Side-chain replacements in a nanobody designed against a Xylella fastidiosa protein

The target, a DUF2145 domain-containing protein from Xylella fastidiosa: MDYANYLLIKVRGFVSRYGLRHSHVAFVVREADGQWRVRHLLNHCKSRASELYREGLANFIGETAQTGDLRLGVLAPSLQQRLYPLLTTQNGLMQRLHEPRYSAVAYPFTTGYQNSNQWVLEIIAAALAAADGPMPDNRNKVQAWLRKAHYKPSSLHLSLGQRFGARFTVTNATTTDHPWGERISGNYSVVTVESIFNFLLERGVLIGDQSIAHQPPPSSSNSGASP

The starting nanobody (VHH): QVQLQESGGGLVQPGGSLRLSCAASGDISSFFLMGWYRQSPGKQRELVATIFSNGSTLHVYSVKGRFTISRENAKNAWYLQMNSLKPEDTGVYYCHASHKSGGDSWGQGTQVTVSS

Residues are numbered sequentially along each chain, without an antibody numbering scheme. Nothing was tested in the laboratory, and all structures and effects on binding are model predictions.

The site spanned several target strands and the helices beside them. On one side, the nanobody's CDR2 and neighbouring framework, including F52, L58 and Y61, lay against target L72, V74 and the stretch from I207 to I212. On the other, CDR3 met target R30, G34, Q35 and W36, while F32 of CDR1 rested on target L57 and I61 in a helix. Each mutant was compared with the parent sequence, meaning the best design up to that point.

The first mutant carried N54L in CDR2, and its predicted binding was weaker. The asparagine had only grazed target I212, and with leucine the model could not place the nanobody reliably. So marginal a contact does not explain the loss. Asparagine often supports tight turns, so the cause may have lain in the loop's own shape.

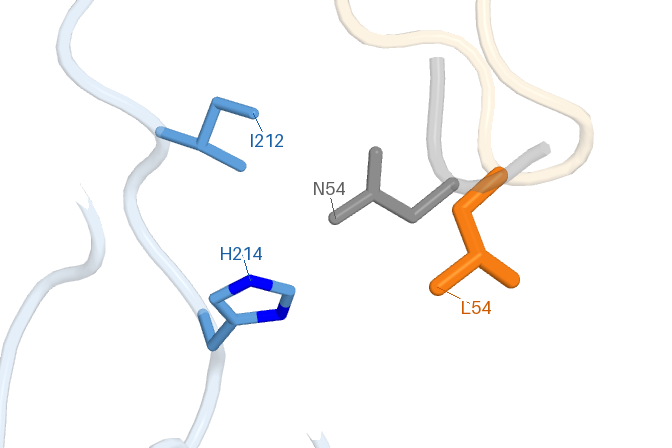
N54L near target I212 and H214, with the old side chain in gray, the new one in orange and target residues in blue. Only one of the repeated predictions is pictured each time, with dashes for its possible hydrogen bonds; the text follows the consensus of the predictions, so the two can differ.

With S98D in CDR3, computed binding went down. The serine had hydrogen-bonded to target R30 and W36 and also lain against the tryptophan, whereas the mutant had no dependable pose. An aspartate near an arginine can look attractive, but here it probably put a charge against an aromatic ring, where shedding water is costly.

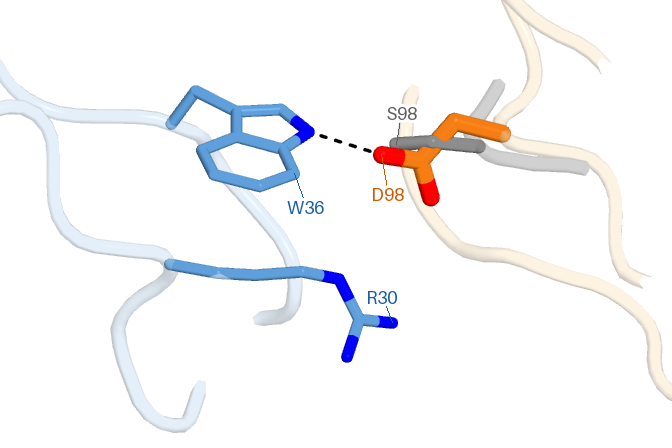
S98D beside target R30 and W36.

D104S, also in CDR3, gave a poorer predicted binder. The aspartate had formed a salt bridge with target R30, and without it no convincing complex emerged. Serine is shorter and neutral, so it presumably could not replace that pairing of charges.

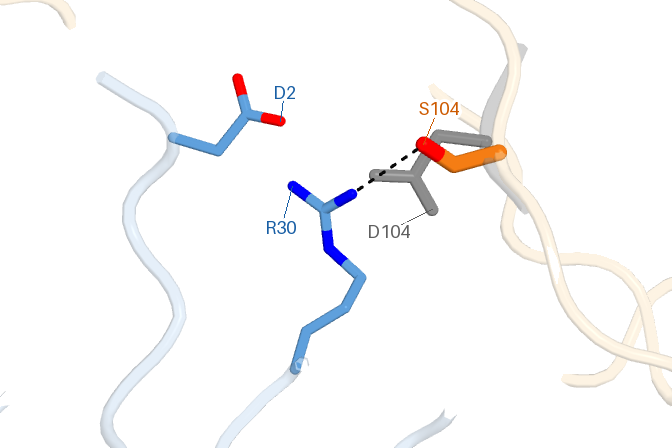
D104S with target D2 and R30.

The CDR3 replacement S101A left computed binding about level. Serine and alanine both hydrogen-bonded to target Q35 through the backbone, which suggests that the hydroxyl was dispensable. Framework Y37 picked up a hydrogen bond to target N5 without evident benefit, and the parent sequence was retained.

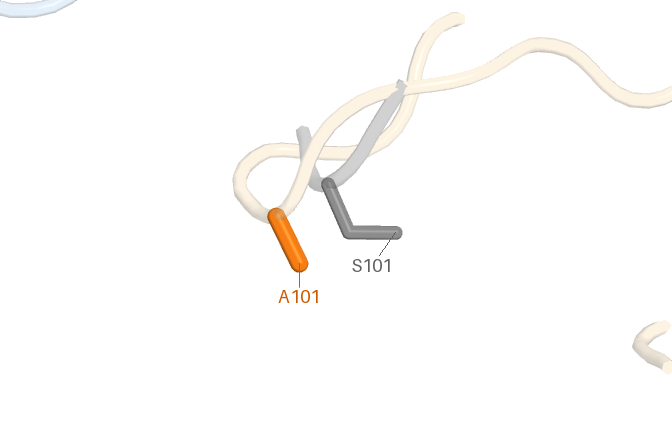
S101A, with no target residue close enough to be drawn.

Next door, G102P came out ahead in the prediction and became the parent sequence. Glycine had brushed target R30, G34 and Q35, and proline made similarly faint contact with D33 and Q35. Nanobody S101 and G103 lost backbone hydrogen bonds to target Q35 and R30, respectively, and F32 lost its packing on target I61. The contacts therefore do not account for the gain, although proline may have helped by restricting a flexible loop.

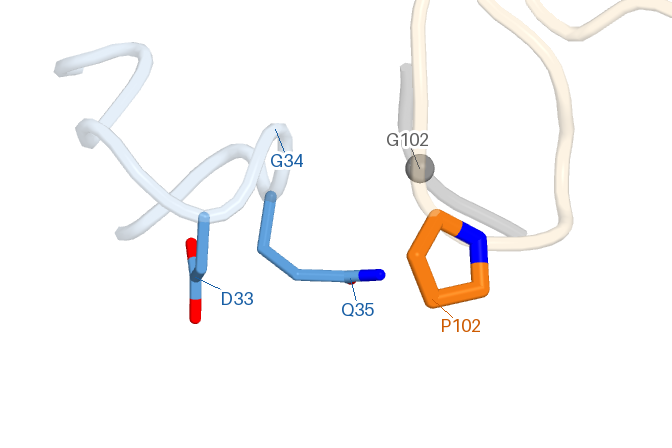
G102P alongside target D33, G34 and Q35.

Predicted binding was stronger with S98Y, which was carried forward. In the parent sequence the serine had a hydrogen bond to target W36, whereas the tyrosine packed against both W36 and target L57. The nanobody also shifted on the target. Its H96 settled against W36, D104 gained a hydrogen bond to that same residue, and the P102 backbone bonded to target Q35, while Y61 lost its hydrogen bond to target D209. Covering a hydrophobic patch was a plausible source of the gain, though it cannot be separated from the change in pose.

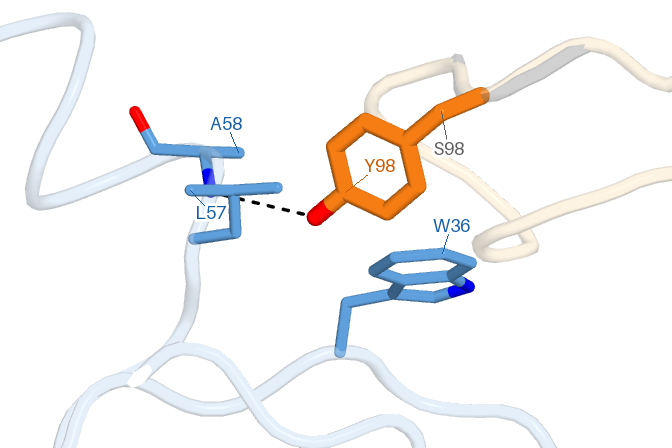
S98Y with target W36, L57 and A58, the old binder laid onto the new pose.

Y98I at the same position raised computed binding and gave the next parent sequence. Isoleucine packed on target W36 and L57, as tyrosine had. Elsewhere, nanobody L58 gained packing on target D209, and the backbone hydrogen bond to target Q35 passed from P102 to G103. Taken with serine and aspartate, these results suggest that position 98 favored a hydrophobic surface, and that a compact branched side chain fitted better than an aromatic ring.

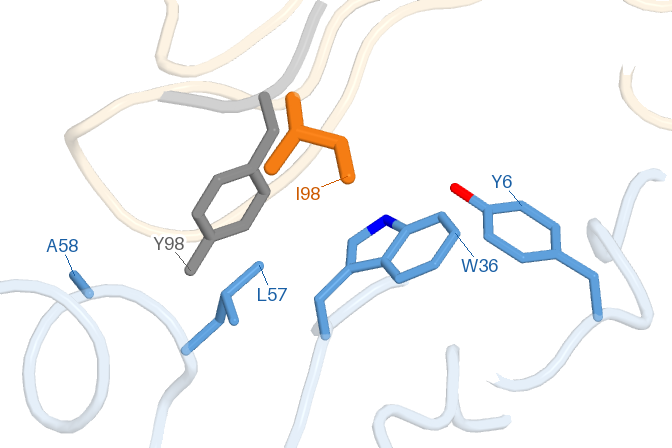
Y98I among target Y6, W36, L57 and A58.

L58K in CDR2 made a far poorer predicted binder. The leucine had nestled against target L72, V74, D209 and Q210, and the lysine mutant could not be docked with confidence. Although D209 offered an opposite charge nearby, lysine would probably have had to bury its amino group beside the nonpolar L72 and V74.

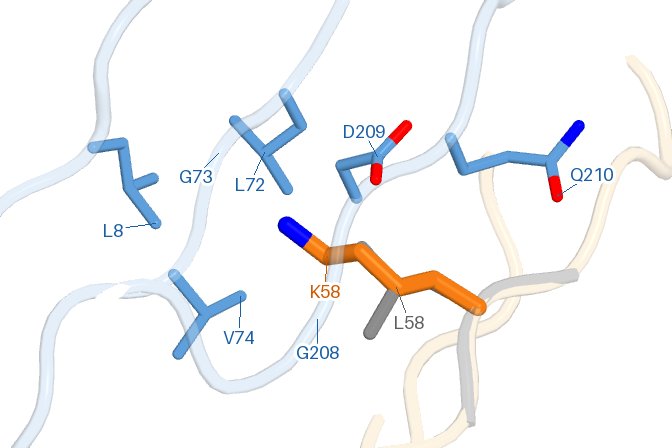
L58K laid onto the parent sequence's pose, with target residues including L72, V74, D209 and Q210.

With G103N in CDR3, computed binding fell sharply. Glycine had made a backbone hydrogen bond to target Q35, but asparagine only skimmed G34 and Q35. The losses reached distant parts of the interface, as nanobody Q44, L58 and V60 stopped packing on target P77, D209 and I207, respectively. The loop may have needed glycine's small size or backbone freedom for the whole nanobody to seat closely.

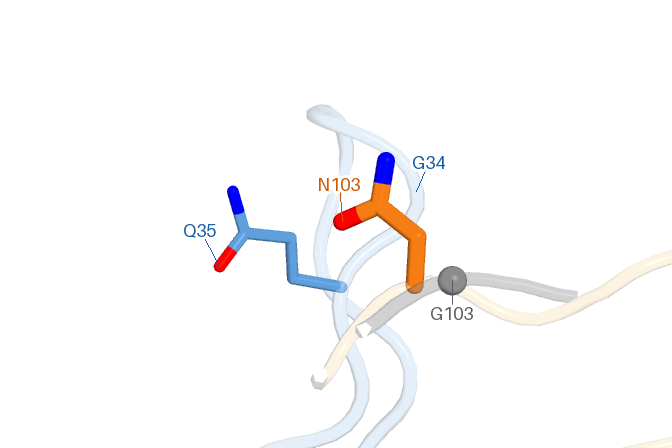
G103N next to target G34 and Q35.

D104K came out far behind in the prediction. By this stage the aspartate packed on target R30 and W36, keeping its salt bridge to the former and a hydrogen bond to the latter. The mutant yielded no trustworthy pose. Reversing the charge likely replaced attraction to R30 with repulsion, and lysine's amino group cannot accept a hydrogen bond from tryptophan.

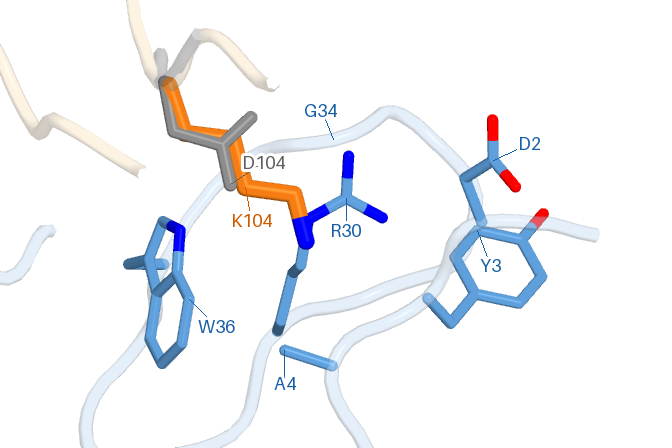
D104K laid onto the parent sequence's pose, with target residues including R30, G34 and W36.

Predicted binding was much weaker with L58I. In place of leucine's packing on target L72, V74, D209 and Q210, the model found no reliable arrangement. Isoleucine has the same size and similar hydrophobicity but branches closer to the backbone. The inference is that this patch demanded a particular shape as well as a nonpolar side chain.

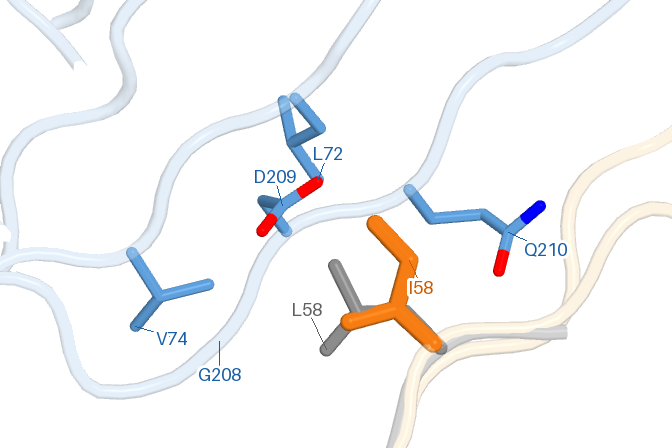
L58I laid onto the parent sequence's pose, with target L72, V74, G208, D209 and Q210.

For L58P, computed binding went down steeply, and the nanobody's placement was again uncertain. Proline would not be expected to reach as far as leucine toward target L72 and V74, and it lacks a backbone NH, so it may also have distorted the local fold. Leucine stayed in the parent sequence.

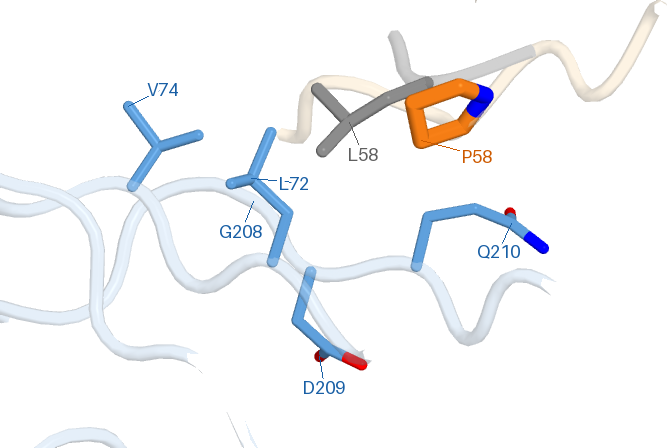
L58P laid onto the parent sequence's pose, with target L72, V74, G208, D209 and Q210.

A mutant combining F32I in CDR1 with P102N in CDR3 was a better predicted binder and became the parent sequence. Phenylalanine had been packing on target A58 and I61, and isoleucine instead lay on target L57 and A58. Proline had scarcely reached target Q35, but asparagine made a backbone-to-backbone hydrogen bond with W36, packed on G56, and hydrogen-bonded to the backbone of target L57 and A58. Nanobody G103 gave up its bond to Q35. Asparagine's amide is well suited to exposed backbone groups at the start of a helix, but neither replacement was tried alone, so the gain belongs to the pair.

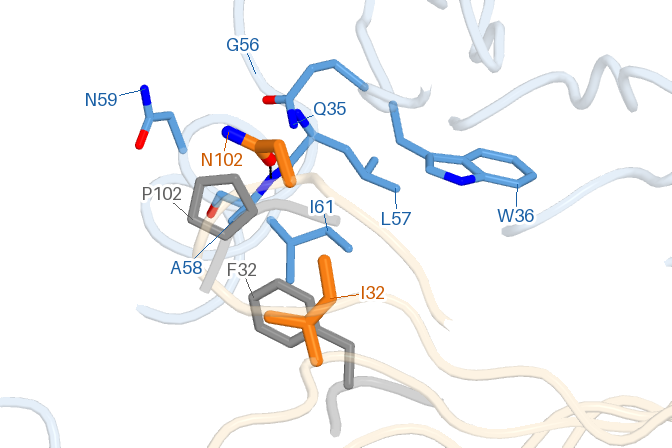
F32I and P102N, with target residues including W36, G56, L57, A58 and I61.

D104N made predicted binding much weaker and was not kept. Asparagine still packed on target W36 and found a hydrogen bond to the backbone of target G34, but it lost the salt bridge to R30 and the hydrogen bond to W36. Nanobody N102 gained contacts with target A58 and N59 while losing its backbone pairing with W36. Since asparagine nearly matches aspartate in shape, this result, together with those for serine and lysine, points to the negative charge as the important feature.

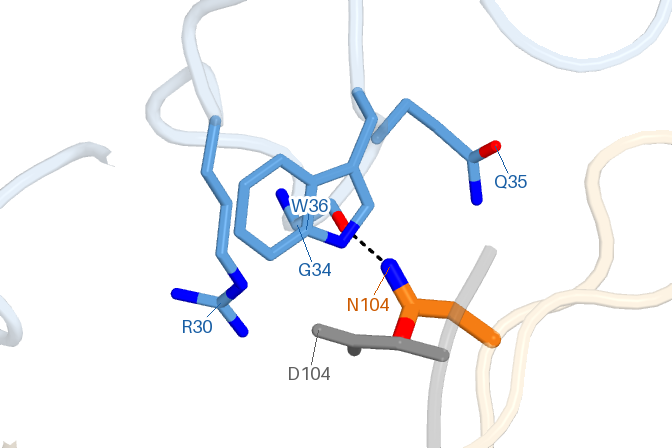
D104N with target R30, G34, Q35 and W36.

The best design overall was the mutant that introduced F32I and P102N. It differed from the start by F32I, S98I and G102N, came out far ahead of it in the prediction, and had a confidently modelled interface.

Its sequence was: QVQLQESGGGLVQPGGSLRLSCAASGDISSFILMGWYRQSPGKQRELVATIFSNGSTLHVYSVKGRFTISRENAKNAWYLQMNSLKPEDTGVYYCHAIHKSNGDSWGQGTQVTVSS

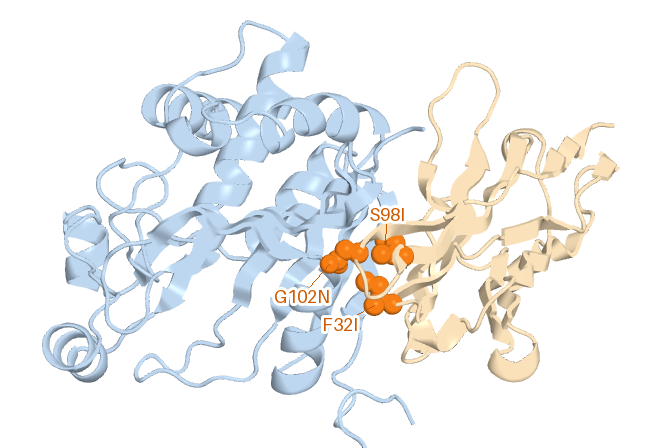
The final complex, with the target in pale blue, the nanobody in pale orange and side chains that differ from the start as orange spheres.

Against this target, the predictions favored leucine at nanobody position 58, fitted against target L72 and V74, and aspartate at 104, paired with target R30. Around target W36 they favored a compact hydrophobic side chain at 98, with isoleucine the best of those tried, and glycine over asparagine at 103. They also favored isoleucine at 32 together with asparagine at 102, both meeting the target helix at L57 and A58. Nanobody Y37 and L47 on target Y6, F52 on L72 and I212, and Y61 along I207 to D209 were present in both the starting and final interfaces, though never varied. Position 101 accepted serine or alanine. The predictions argued against aspartate at 98, leucine at 54, removing or reversing the charge at 104, and exchanging the leucine at 58, even for its isomer.